# Mutating a minibinder against a Dyadobacter DinB-like protein

Target, a DinB-like domain-containing protein from Dyadobacter (possibly just one domain of it): MDDSDLLDNETLAKTLEQTTAEYLSALTSFSADQVNIVPFEGSWTAGQVTDHLLKSETGLPKMMMGKTAPTTRPVGQTVPQIEDIFLDFSTRLQAPDFNIPDNGPYDLDTIIGEFKAERAAIAEIARSQDLTLSCAEFPFPQVGELTRYEWIYFVVCHSRRHAHQLRNILEKVTEKVAG

Starting design, a 69-residue minibinder: QKEEEEEEIEELREKLFKLLREYRKNEQFDKDDIIKIRKLIEELLKPLIEAGNDEVGPFVFLYYYLNQQ

A model of the two together, with the target as the first chain:
């Protein structure tokens, strides 16, 4: 991805906020009871998916506000790989076993509030910080340290994939309750 | 116990980060390397999660990145 193709701060922040609204639209389509229903054997509940997202994003604001360095490669170099990880819904994405959500039950209003607060913190970084800087405290193999832009783009794509998952869960849970 | 757990976490993080930094641009990255790095991530994240540590997120995204390989 060439630097001429980068979204500016405001546009990336709005993209994140739109992605957040899309996830919340899916999440708020569940009733308080439905958010805790297992749709089929081996699946997470909608509450558990949301807990997984929160755990995956916790610590990103702190890391992005930590030590930075000038970037010596295209600022969005990993964006195509990030998109390939999350946005091909025909592939199975295997969550790491160590990022297991709690057992619940989840309070729907509580998890909505926590999700909004976390996303507001990330959106503020997107608007206020130099997104071209590399986050010097966390290396990736080969590419090295990711930029703030790339970390926020991980959140965007990960959120989109799990919003798709929530829509599928809702369909199953609606059929299960109706039957 | 808490101090010992924090020291263990820091040692594992340093080992992982040293290994990640050794795989610079243009180095080949084979299947054995991916398995080794994923194992270190799993070893590190278990005590982080048990401690309620807020550093989990970057390792989750690193794990997903490695699994694409």
């Amino acid at each position: 991805m060439d630097d001429s193709d980068l979204l500016d701060n405001e546009t990336l922040a709005k993209t994140l906020e739109q992605t957040t609204a899309e996830y919340l639209s899916a999440l708020t389509s569940f009733s308080a009871d439905q958010v805790n229903i297992v749709p089929f054997e081996g699946s997470w509940t909608a509450g558990q998916v949301t807990d997984h997202l929160l755990k995956s994003e916790t610590g990103l604001p702190k890391m992005m506000m930590g030590k930075t360095a000038p970037t010596t490669r295209p600022v969005g170099q990993t964006v195509p790989q990030i998109e390939d990880i999350f946005l091909d819904f025909s592939t199975r994405l295997q969550a790491p076993d160590f990022n297991i959500p709690d057992n619940g039950p989840y309070d729907l209003d509580t998890i909505i509030g926590e999700f909004k607060a976390e996303r507001a913190a990330i959106a503020e970084i997107a608007r206020s910080q130099d997104l071209t800087l590399s986050c010097a405290e966390f290396p990736f193999p080969q590419v090295g340290e990711l930029t703030r832009y790339e970390w926020i783009y991980f959140v965007v794509c990960h959120s989109r994939r799990h919003a798709h998952q929530l829509r599928n869960i809702l369909e199953k849970v609606t059929e299960k309750v109706a039957g | 116990q808490k101090e010992e757990e924090e020291e263990e976490i820091e040692e594992l993080r340093e080992k992982l980060f040293k290994l990640l930094r050794e795989y610079r641009k243009n180095e080949q990255f084979d299947k054995d390397d991916i398995i080794k790095i994923r194992k270190l991530i799993e070893e590190l994240l278990k005590p982080l999660i048990e401690a309620g540590n807020d550093e989990v997120g970057p390792f989750v995204f690193l794990y997903y990145y490695l699994n694409q390989q």

The site combines target helices bearing H52, I85, F86, W151, F154 and H158 with two loop stretches, L93 to N99 and A136 to L146. The binder lays helix 3 across the site, with helix 1 against target P139 and helix 2 against target F98. The structures and binding effects below, however believable, are all computed rather than measured.

## 1. R21L, E27N, F29G, D54G

Predicted binding is much weaker. In helix 1, binder R21 gives up its salt bridge to target E145. In the following loop, N27 loses a hydrogen bond to target Q142, and G29 has no ring to rest on target P141. Helix 3's G54 keeps its backbone bond to target G59, so the other losses look more suspect. The starting design remains the current lead.

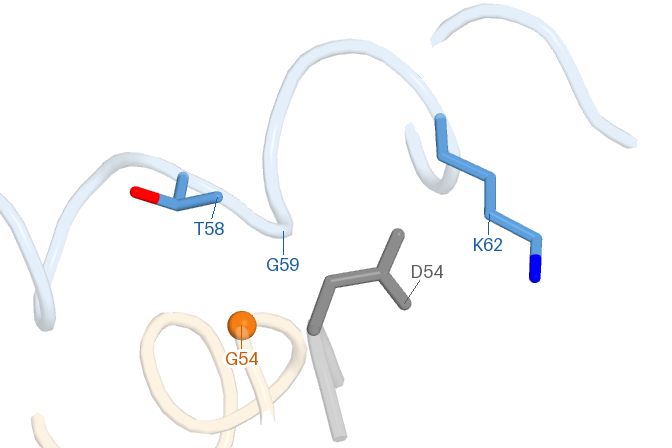
D54G near target T58, G59 and K62, with the old side chain gray, the new orange and target residues blue. Only one of the repeated predictions is pictured each time, with dashes for its possible hydrogen bonds; the text counts only contacts that most of the models share.

## 2. L20I, I49K

Predicted binding is essentially unchanged, and neither mutation is kept. Binder I20, in helix 1, adds target F140 to leucine's contacts with P139 and P141. In helix 2, K49 trades packing on target F98 for hydrogen bonds to the backbone of target F98 and I100. The two changes may be neutral or may cancel.

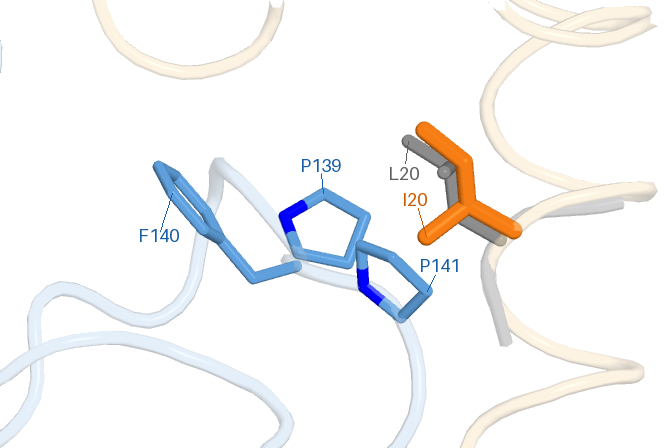
L20I beside target P139, F140 and P141.

## 3. F17P, F59L

This pair makes predicted binding far weaker, with no reliable bound structure. In the current lead, binder F17 (helix 1) and F59 (helix 3) both lean on target F138. Both rings are removed, and proline probably disrupts helix 1 as well.

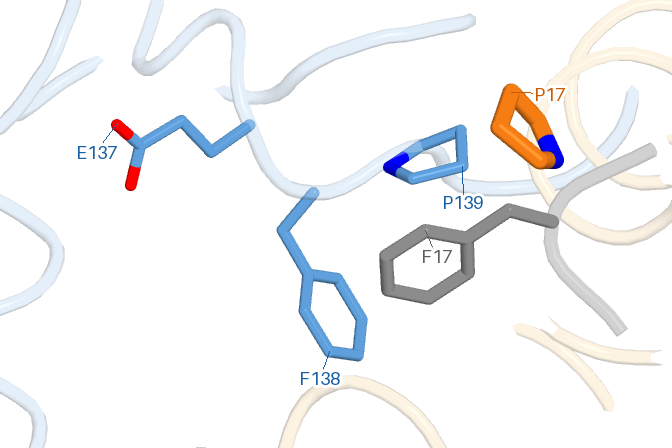
F17P, overlaid on the earlier pose, near target E137, F138 and P139.

## 4. L45D, D54E, Y63F, L66K

Predicted binding falls sharply, and the binder's placement is uncertain. Binder L45 (helix 2) and Y63 (helix 3) normally pack against target F98, while L66 grazes target P141. Putting charges at 45 and 66, beside nonpolar surfaces, seems riskier than the conservative swaps at 54 and 63, though none is tested alone.

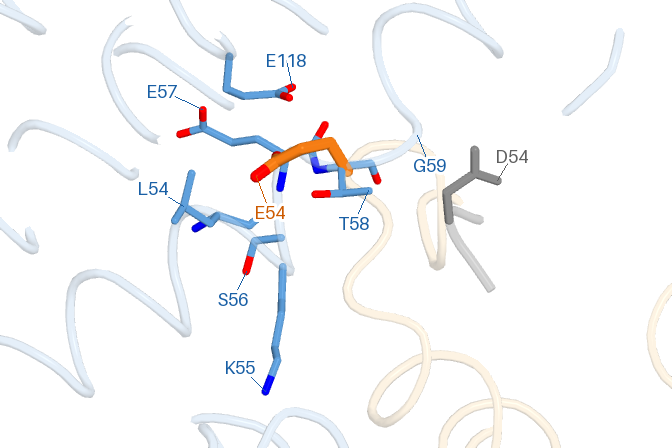
D54E, overlaid on the earlier pose, near target K55 through G59.

## 5. R24N, Y63L, Y65W, Q68L

Predicted binding is stronger, and this variant becomes the current lead. Binder R24, in helix 1, only brushed target Q142; the shorter asparagine hydrogen-bonds to the backbone of target F140 and Q142 and packs against P141.

In helix 3, L63 preserves tyrosine's contacts with target P96 and F98. The larger W65 leaves target I85 but keeps F140 and reaches T78, Q81 and P141, while L68 covers target I85 and adds Q81. Backbone bonding and broader nonpolar coverage could both contribute, so the credit is shared.

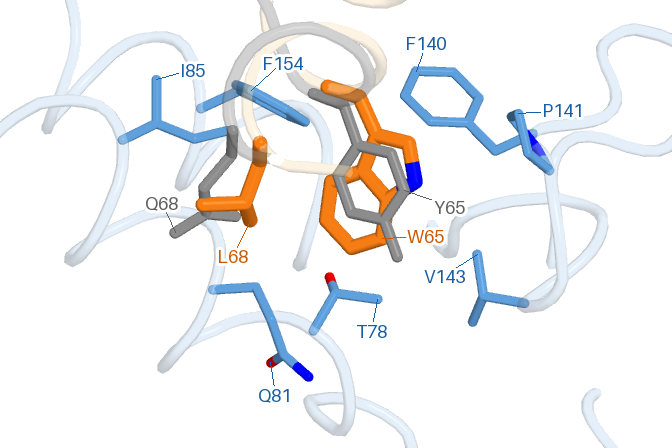
Y65W and Q68L among target T78, Q81, I85, F140 and P141.

## 6. L20I, G57A

The result is stronger predicted binding, and both mutations join the current lead. Binder G57, in helix 3, hardly reached the target, whereas alanine nestles against target S56, E57, G59 and L60. Its methyl group plausibly fills a small gap and steadies the helix. Binder I20 again picks up target F140. Since L20I brought no net gain in variant 2, G57A is the likelier cause, but it is not isolated.

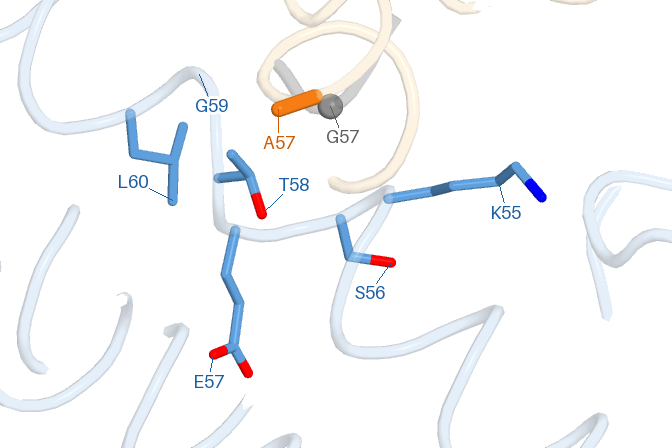
G57A against target K55 through L60.

## 7. V60Y, Y64D

With these helix 3 mutations, predicted binding is much weaker. Binder Y64 hydrogen-bonds to target H52 and H158 and lies against I85, F86, L93, A95 and P96. The small, charged aspartate retains only the H158 bond and F86 contact, probably leaving a nonpolar hollow unfilled. Binder Y60 adds target K55 to valine's contact with S56, without rescuing the variant.

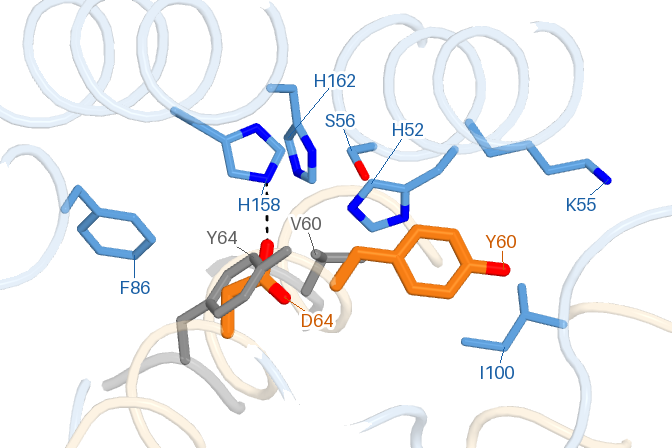
Y64D and V60Y near target H52, K55, S56, F86 and H158.

## 8. K46R, Y64D

Predicted binding comes out weaker than the current lead's. Binder R46, in helix 2, reaches target F98, where lysine had no lasting contact. This time binder D64 bonds to both target H52 and H158, yet still loses most of tyrosine's packing. That suggests the hydrogen bonds cannot substitute for the ring.

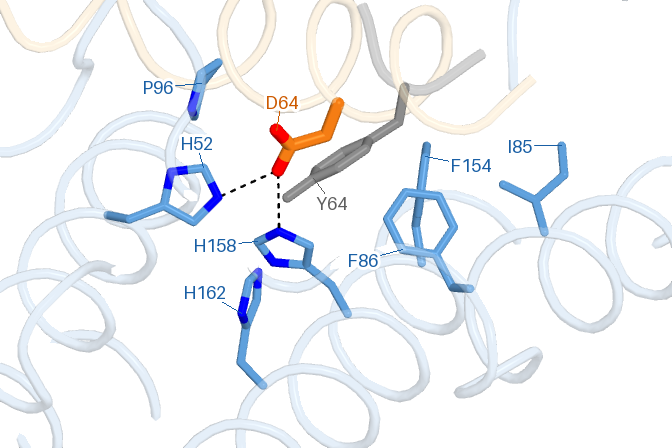
Y64D near target H52, I85, F86, P96 and H158.

## 9. D54E, L68V

Predicted binding stays about level, so the current lead stands. At one end of helix 3, binder E54 touches target G59 just as aspartate did. At the other, the shorter V68 holds target I85 but loses Q81. Both positions seem to tolerate modest changes, making D54E an unlikely culprit in variant 4.

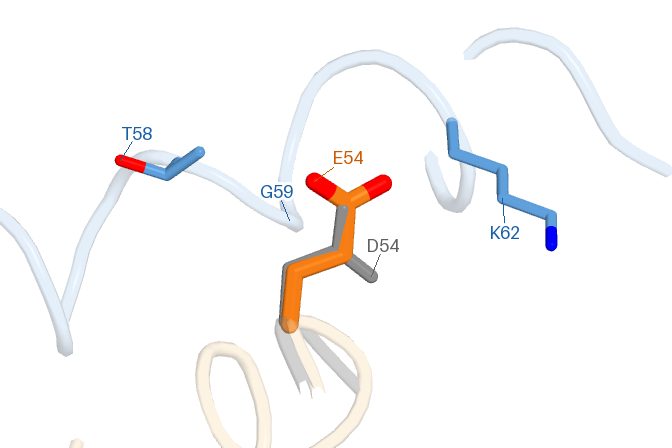
D54E near target T58, G59 and K62.

## 10. A57L, F59L

Here predicted binding is far weaker. Binder L57 reaches target F154 but loses E57 and G59, and its helix 3 neighbors D54, P58 and V60 each lose a target contact. Leucine may be too bulky for the gap that alanine fits. Binder L59 still touches target F138, but losing the aromatic ring could also matter.

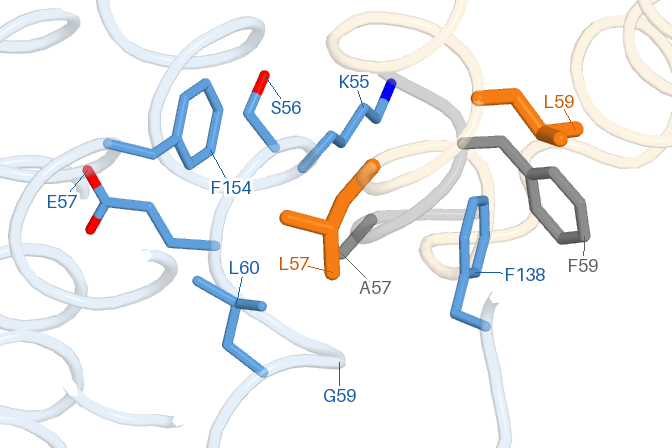
A57L and F59L near target S56, L60, F138 and F154.

## 11. F17Y, R21M, V56W, P58I

Predicted binding weakens greatly, and no trustworthy complex emerges. In helix 1, M21 cannot form arginine's salt bridge to target E145, and Y17 adds a hydroxyl near target F138 and P139. In helix 3, a large tryptophan replaces a valine that skimmed target K55, and I58 replaces the proline seated against target L60, F138 and W151. Any of these could be responsible.

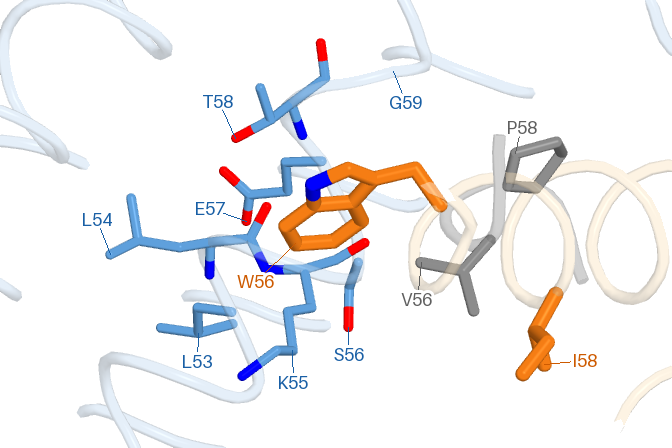
P58I and V56W, overlaid on the earlier pose, near target L53 through G59.

## 12. R21W, P58W

Much weaker predicted binding follows, again without a dependable pose. Tryptophan at binder position 21 cannot pair with target E145 as arginine does, and at 58 it probably overfills proline's niche beside target W151. The same two positions changed in variant 11, which points to at least one being sensitive.

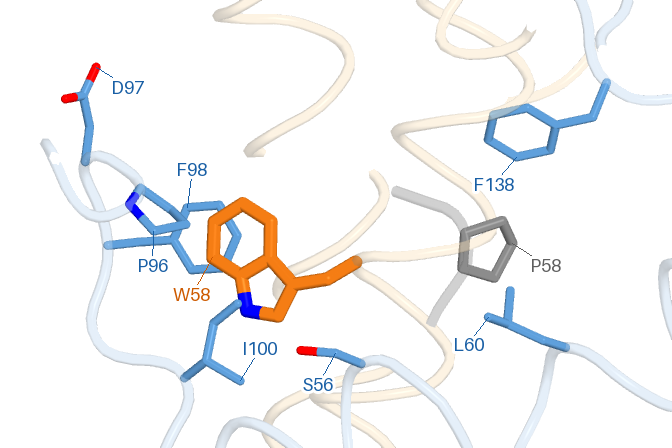
P58W, overlaid on the earlier pose, near target S56, L60, F98 and F138.

## 13. F17M, N24G, F61H, Y64F

Predicted binding is far weaker, with the binding geometry unresolved. In helix 1, M17 removes the ring beside target F138, and G24 removes the amide that bonds to the target backbone. In helix 3, polar H61 replaces a phenylalanine surrounded by target I82, F140, L146, W151 and F154, and F64 lacks the hydroxyl for the target histidines. Each is a plausible cost.

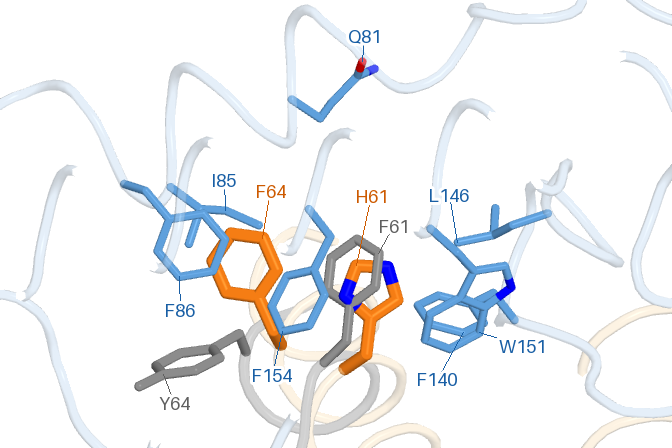
Y64F and F61H, overlaid on the earlier pose, near target I85, F86, F140, W151 and F154.

## 14. D54K, Y64D

These mutations leave predicted binding much weaker. Binder D64 again keeps only target F86 and H158. Binder K54 shifts from target G59 to T58, and its positive charge may sit poorly near target K62. Y64D has now accompanied different partners in three weaker variants, which implicates the loss of tyrosine.

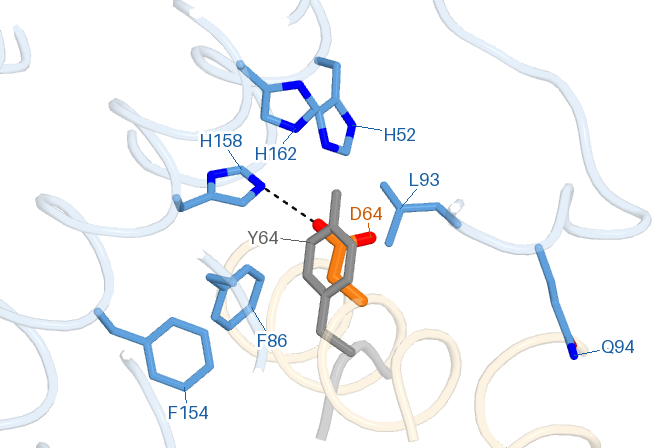
Y64D near target H52, F86, L93 and H158.

## 15. N24S, L62F

Predicted binding drops steeply. Binder S24 bonds to the backbone of target P139 instead of F140 and Q142, and elsewhere in helix 1, R21 loses its salt bridge to target E145. In helix 3, F62 touches the same target F138, F140 and P141 as leucine. Either the shorter serine or the bulkier ring may shift helix 1 along this loop.

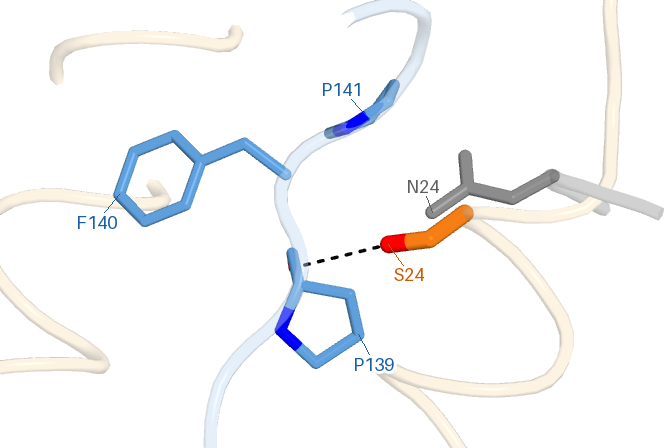
N24S beside target P139, F140 and P141, with the old binder overlaid on the new pose.

## What this target wants

The best design is variant 6, carrying L20I, R24N, G57A, Y63L, Y65W and Q68L. It has a confidently modelled interface and stronger predicted binding than the start.

Final sequence: QKEEEEEEIEELREKLFKLIREYNKNEQFDKDDIIKIRKLIEELLKPLIEAGNDEVAPFVFLLYWLNLQ

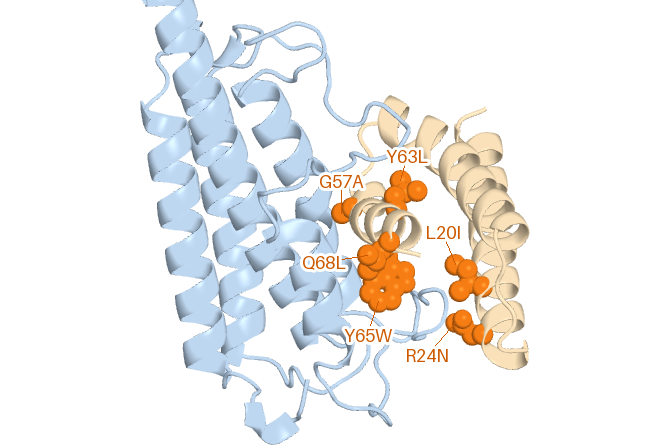
The final complex, with the target pale blue, the binder pale orange and mutated side chains as orange spheres.

Although mutations were never tested singly, the predictions favor a closely fitted, mostly nonpolar helix 3. That means compact A57 and P58, aromatic F59 and F61, and leucine at 62. Binder Y64 supplies both a ring and bonds to the target histidines, while W65 and an aliphatic residue at 68 cover the area around target Q81 and I85.

Against the target's F138 to E145 loop, the predictions favor nonpolar binder F17 and I20, with R21 for the salt bridge and N24 for backbone hydrogen bonds. Binder L45 and L63 give target F98 nonpolar partners.

They disfavor bulk at binder positions 57 and 58, proline within helix 1, loss of R21 or N24, and charged or polar replacements at the nonpolar contacts of binder L45, F61 and especially Y64.